Designing an antibody Fv against a halobacterial HTH iclR-type domain-containing protein

Target sequence: MATGMTIDETESMVELLDWFAEQPCSCATVGHIADATGWSRETVRGNLKQLMAGGYAERRYKPTGEYRLIEDPRDD

Starting Fv, numbered sequentially along each chain (H: heavy, L: light, target residues unprefixed): VH: EVKLVESGGGLVQPGGSLKLSCATSGFTINEFGMYWVRQNSEKRLEWVAFISSKRGLTFYADIVKGRFTISRDNAKNTLYLQMSRLKSEDTAMYYCTRWLKRIKSRRDPWEYFDDWGQGTLVTVSA VL: DIQMTQTTSSLSASLGDRVTISCRASQDVSNEVNWYQQKPDGTVKLLIFYASKLHSGVPSRFSGSGSGTDYSLTISNLEQEDIATYFCQQSYSSPITFGGGTKLEIL

Nothing here is measured; all structures and binding effects are computational predictions.

Round 1. Problem: In what direction, if any, would H:I103K with H:E111M move predicted binding?

Solution: It stays about level, and the starting design remains the baseline. H:Ile103 touches Leu69 and bonds to the Asp72 backbone, whereas lysine finds no lasting partner. H:Met111 lies against Cys25 and Ser26, giving up glutamate's hydrogen bonds to Ser26 and salt bridge to Arg68. The binder shifts, and new contacts such as H:Trp99 against Pro24 may compensate.

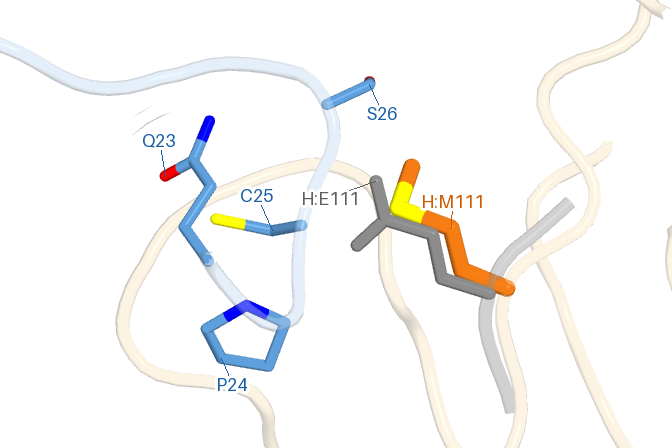
H:E111M near Cys25 and Ser26, with the old binder overlaid on the new pose (old side chain gray, new orange, target blue). Only one of the repeated predictions is pictured each time, with dashes for its possible hydrogen bonds; some don't hold up in repeat predictions, and the text doesn't count them.

Round 2. Problem: If we swap in H:S52Y and H:K101L, does the modelled binder hold on any differently?

Solution: Yes, it loses much of its hold. In the baseline, H:Ser52 hydrogen-bonds to Glu22, and H:Lys101 to Ser26 and the backbone of Phe20 and Gln23. Leucine's side chain cannot donate those bonds, and tyrosine may crowd Glu22, but the variant has no reliable placement to confirm either idea.

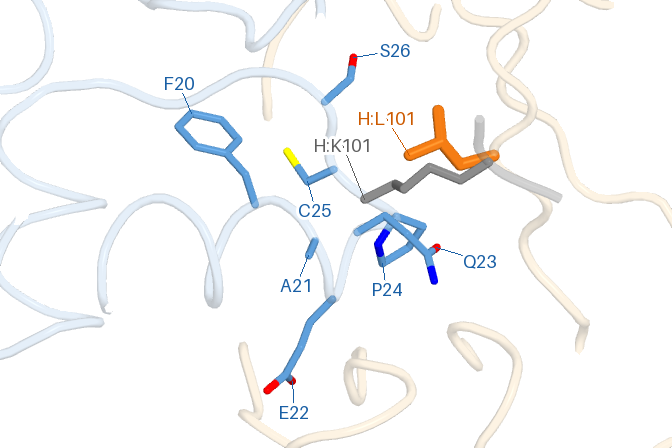
H:K101L beside the target stretch from Phe20 to Ser26.

Round 3. Problem: Is the H:Y35R, H:I103L variant a stronger predicted binder than the baseline?

Solution: No, roughly equivalent. H:Arg35 loses tyrosine's hydrogen bond to the Pro24 backbone. H:Leu103 keeps the hydrophobic contact with Leu69 but drops the backbone bond to Asp72. The binder resettles, and neither bond appears essential.

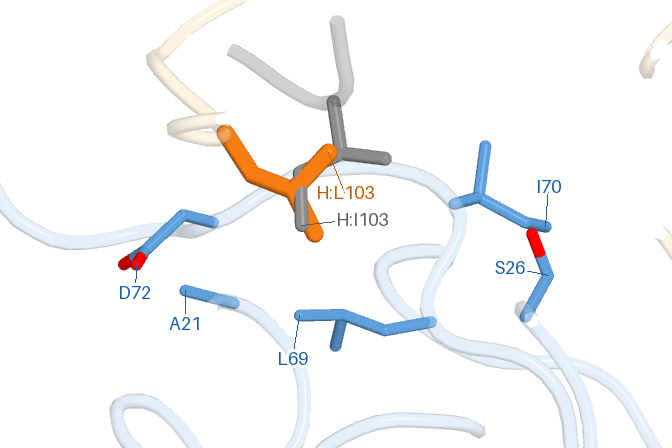
H:I103L near Leu69, Ile70 and Asp72.

Round 4. Problem: Tell me if H:E111F with L:E32D compromises predicted binding.

Solution: Yes, it does. H:Glu111 and L:Glu32 both pair with Arg68 in the baseline, and L:Glu32 also reaches Arg60. Round 1 tolerates losing the first charge, so the shorter aspartate, the rigid ring or their combination may be responsible. The variant's position is too uncertain to tell.

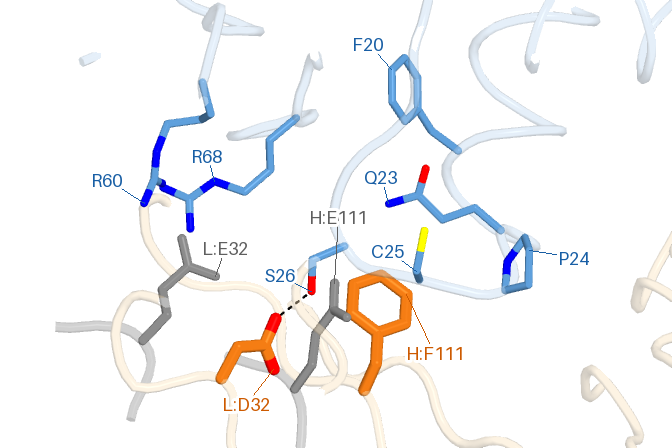
H:E111F and L:E32D with Ser26, Arg60 and Arg68.

Round 5. Problem: Does the H:F50S, H:K54Y variant weaken or strengthen the computed association?

Solution: It weakens it, and no dependable arrangement emerges. In the baseline, H:Phe50 rests against Gln23 and Pro24, while H:Lys54 touches Glu22 and bonds to it through the binder's backbone. Serine probably leaves a gap where the ring sits, although the tyrosine may also contribute.

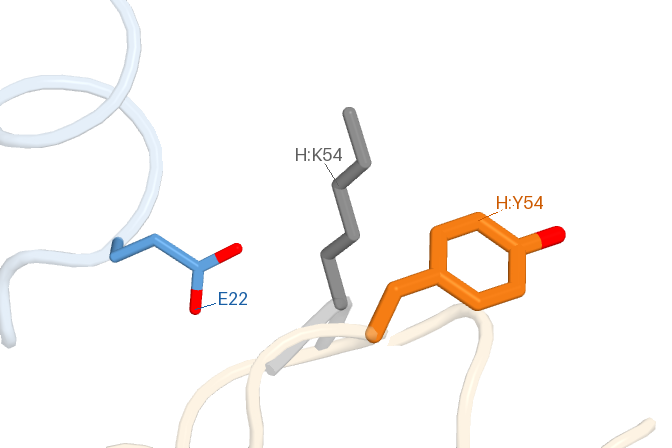
H:K54Y near Glu22, with the variant overlaid on the earlier pose.

Round 6. Problem: Tell me plainly whether H:K104N with L:S93I helps or harms predicted binding.

Solution: It helps greatly, and both mutations enter the baseline. H:Asn104 gives up lysine's salt bridge with Asp72. L:Ile93 trades serine's hydrogen bond to Glu66 for close contact with Cys27 and Glu66. The binder shifts, bringing H:Phe50 against Trp19 and Glu22. Burying more nonpolar surface is a plausible benefit, though neither mutation is tested alone.

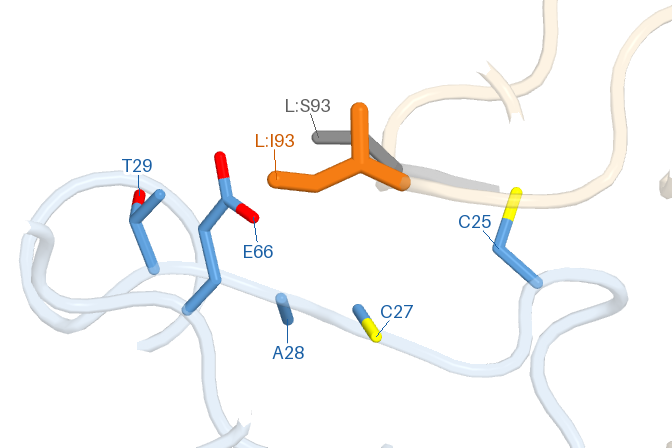
L:S93I near Cys27 and Glu66, with the old binder overlaid on the new pose.

Round 7. Problem: Which way, if at all, would H:Y35F with L:S94E move predicted binding?

Solution: Sharply downward. Phenylalanine lacks the hydroxyl with which H:Tyr35 now bonds to the Glu22 backbone. L:Ser94 nestles against Trp19 and His32 and bonds to Gln23 and the Cys27 backbone, so a longer, charged glutamate may fit poorly. This is inference, since the variant cannot be placed reliably.

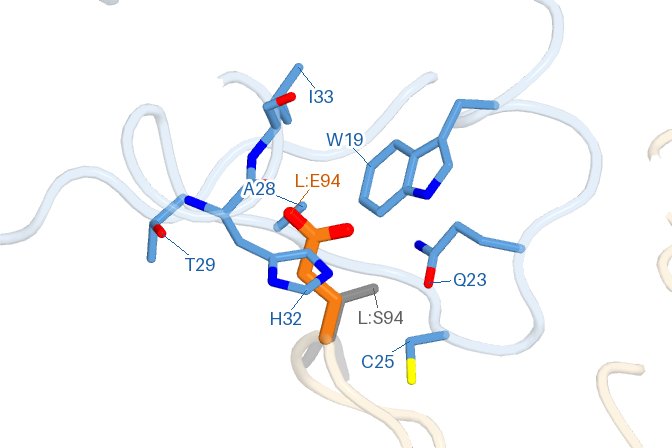
L:S94E near Trp19, Gln23 and His32, with the variant overlaid on the earlier pose.

Round 8. Problem: With H:Y35Q, H:R106P and H:E111A swapped in, does the modelled binder hold on any differently?

Solution: Yes, it holds on better, and all three join the baseline. H:Arg106 only grazes Arg68, whereas proline sits against Ile70. H:Gln35 loses tyrosine's contacts with Glu22 and Pro24, and H:Ala111 keeps little of glutamate's contact with Pro24. Another shift restores the bond from H:Ser52 to Glu22. Proline may suit the nonpolar Ile70 and stiffen the loop, but the gain belongs to the set.

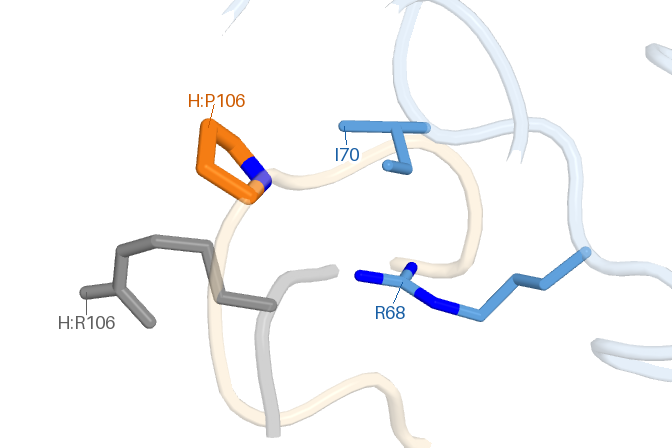
H:R106P beside Arg68 and Ile70.

Round 9. Problem: Is the H:S53D, L:S94L variant expected to bind more strongly than the baseline?

Solution: Yes, more strongly, and it becomes the baseline. L:Ser94 by now only brushes Cys25 and His32. Leucine covers Pro24 and Cys25, and its backbone bonds to His32. H:Ser53 has no lasting partner, and aspartate there puts a negative charge near Glu22. That looks unfavorable, so leucine's hydrophobic fit is the likelier, though unproven, explanation.

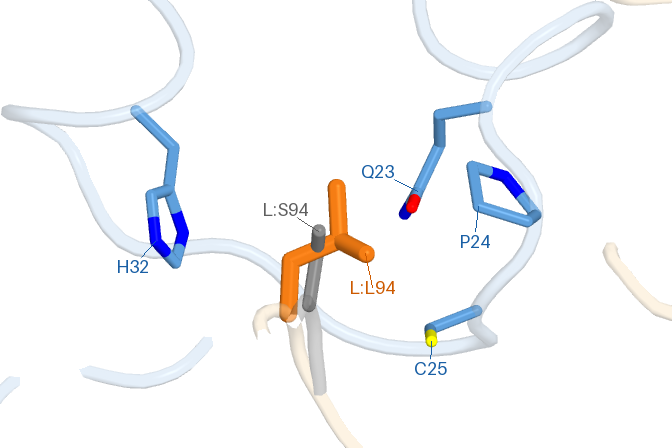
L:S94L with Pro24, Cys25 and His32.

Round 10. Problem: Tell me if combining H:S52Y, H:N104A and L:L94I compromises computed binding.

Solution: Yes, severely. H:Tyr52 still touches Glu22 but loses serine's hydrogen bond. H:Asn104 has come to touch Leu69 and bond to the Phe20 backbone, and alanine does neither. L:Ile94 stays against Pro24 and Cys25 but loses the bond to His32. These polar losses may add up.

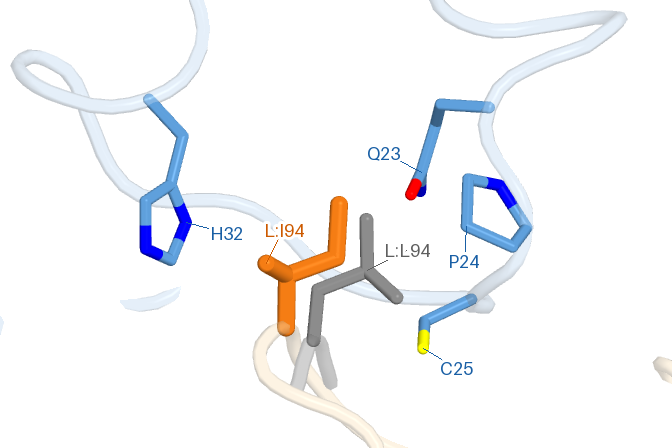
L:L94I with Pro24, Cys25 and His32.

Round 11. Problem: Does L:I93L with L:L94Y weaken or strengthen the predicted association?

Solution: It weakens it. L:Leu93 keeps isoleucine's partners, Cys27, Ala28, His32 and Glu66. L:Tyr94 even adds Trp19, Gln23 and a backbone bond to Cys27. The local contacts do not explain the decline, although elsewhere H:Lys101 loses its bond to Ala21 and H:Asn104 its bond to Phe20.

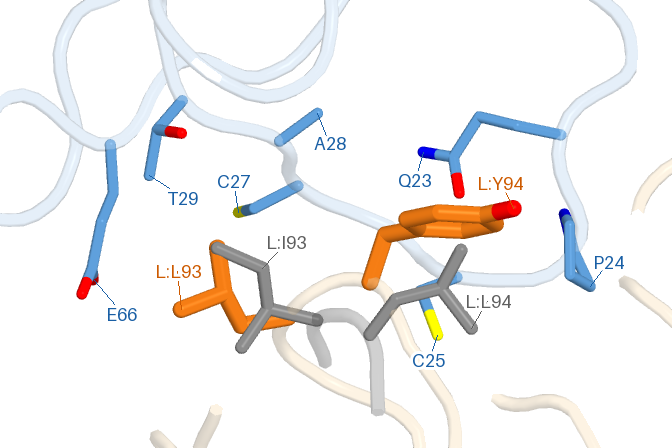
L:L94Y and L:I93L near Pro24, Cys25, Cys27 and Glu66.

Round 12. Problem: Tell me plainly whether H:S52R, H:K101N and L:I93F together help or harm modelled binding.

Solution: They harm it greatly. H:Arg52 gains a salt bridge with Glu22, and L:Phe93 adds contact with Thr29. However, H:Asn101 loses lysine's bonds to the backbone of Ala21, Glu22 and Gln23, probably because it is too short. This echoes round 2, but both rounds also enlarge H:Ser52, so the causes remain entangled.

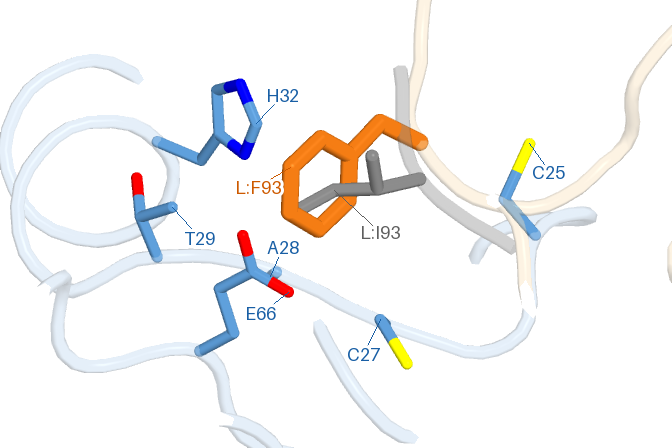
L:I93F among Cys27, Thr29, His32 and Glu66.

Round 13. Problem: In what direction, if any, would H:I103Y with L:Q27I move predicted binding?

Solution: Downward. H:Ile103 now lies against Cys25 and Ser26, whereas tyrosine meets Phe20, Ala21 and Leu69. The ring may displace H:Asn104, which loses both Phe20 and Leu69. Meanwhile, L:Ile27 gives up glutamine's contact with Tyr61 and hydrogen bond to Glu66.

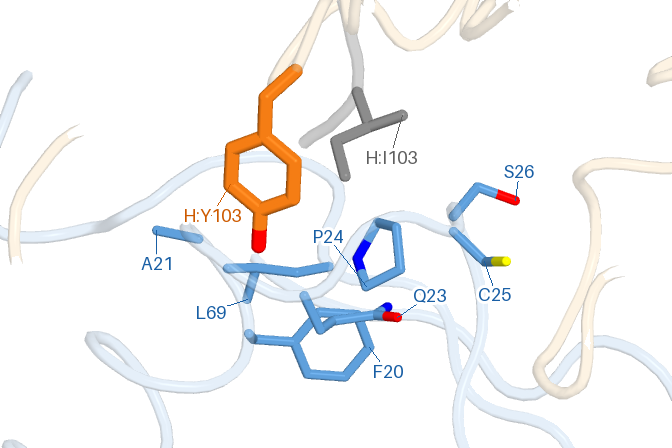
H:I103Y near Phe20, Ala21 and Leu69.

Round 14. Problem: If we swap in H:S105F and L:Q27W, does the binder's predicted hold change?

Solution: Yes, it loosens. The H:Ser105 backbone bonds to Arg68 and Ile70, while phenylalanine only skims Phe20, Ala21 and Ile70. L:Trp27 preserves glutamine's interactions with Tyr61 and Glu66, which points tentatively to the lost backbone bonds. New light-chain salt bridges to Arg60 and Arg68 apparently fail to compensate.

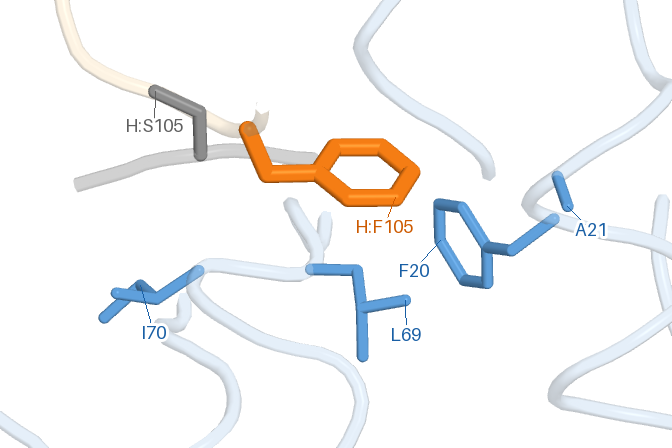
H:S105F near Phe20, Ala21 and Ile70.

Round 15. Problem: Is the H:K54P, H:R55S, L:I96L variant a stronger predicted binder than the baseline?

Solution: No, much weaker, and it docks differently. H:Ser55 meets Cys27 and Glu66 in place of arginine's salt bridge to Glu22. H:Pro54 lies against Cys25, where lysine grazes Glu22, and L:Leu96 touches Pro63 instead of Cys25. Losing the Glu22 pairing or constraining the loop with proline may undo the earlier arrangement.

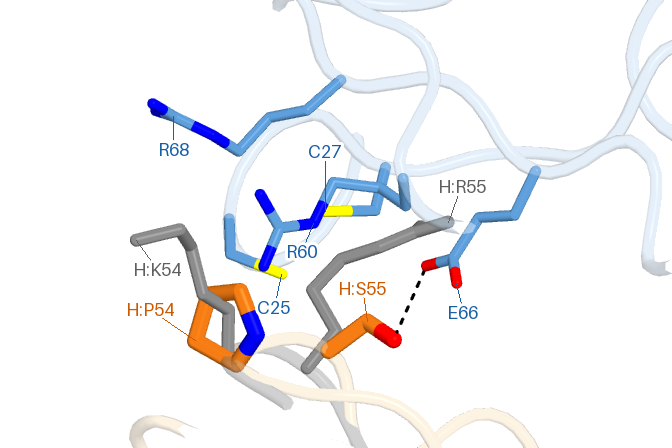
H:R55S and H:K54P near Cys25, Cys27 and Glu66, with the old binder overlaid on the new pose.

The best design is the round 9 baseline, predicted to bind far better than the start through a confidently modelled interface. It carries H:Y35Q, H:S53D, H:K104N, H:R106P, H:E111A, L:S93I and L:S94L.

Final sequence: VH: EVKLVESGGGLVQPGGSLKLSCATSGFTINEFGMQWVRQNSEKRLEWVAFISDKRGLTFYADIVKGRFTISRDNAKNTLYLQMSRLKSEDTAMYYCTRWLKRINSPRDPWAYFDDWGQGTLVTVSA VL: DIQMTQTTSSLSASLGDRVTISCRASQDVSNEVNWYQQKPDGTVKLLIFYASKLHSGVPSRFSGSGSGTDYSLTISNLEQEDIATYFCQQSYILPITFGGGTKLEIL

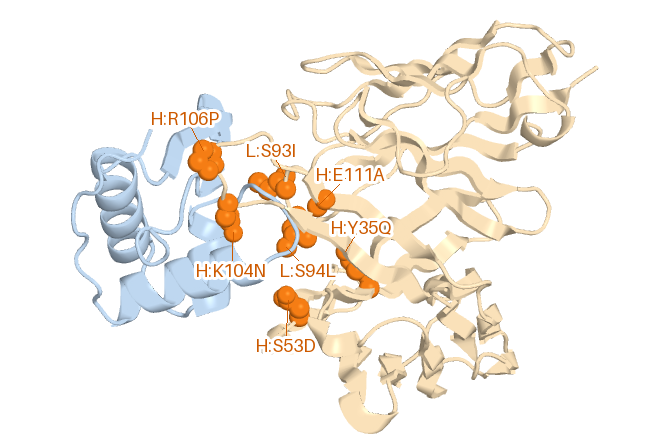
The final complex, with the target pale blue, the binder pale orange and mutated side chains as orange spheres.

The predictions favor a binder that surrounds the target from Glu22 to Ala28. Its nonpolar surface suits aromatic H:Phe50, H:Phe59 and H:Trp99 around Pro24, with aliphatic L:Ile93, L:Leu94 and L:Ile96 around Cys25 and Cys27. Its exposed backbone takes hydrogen bonds from the long H:Lys101 side chain and the L:Tyr92 backbone. Glu22 suits a small hydroxyl at H:Ser52 and a positive charge at H:Arg55.

Alongside, the models favor compact H:Asn104, H:Ser105 and H:Pro106 against Arg68 to Ile70, and a hydrogen-bond donor such as L:Gln27 facing Glu66. Because mutations are always combined, the cautions are provisional: avoid bulk at H:Ser52, shortening H:Lys101, a negative charge at L:Leu94, and aromatic replacements for H:Ile103, H:Ser105, L:Ile93 or L:Leu94. Extra contacts alone do not ensure stronger predicted binding.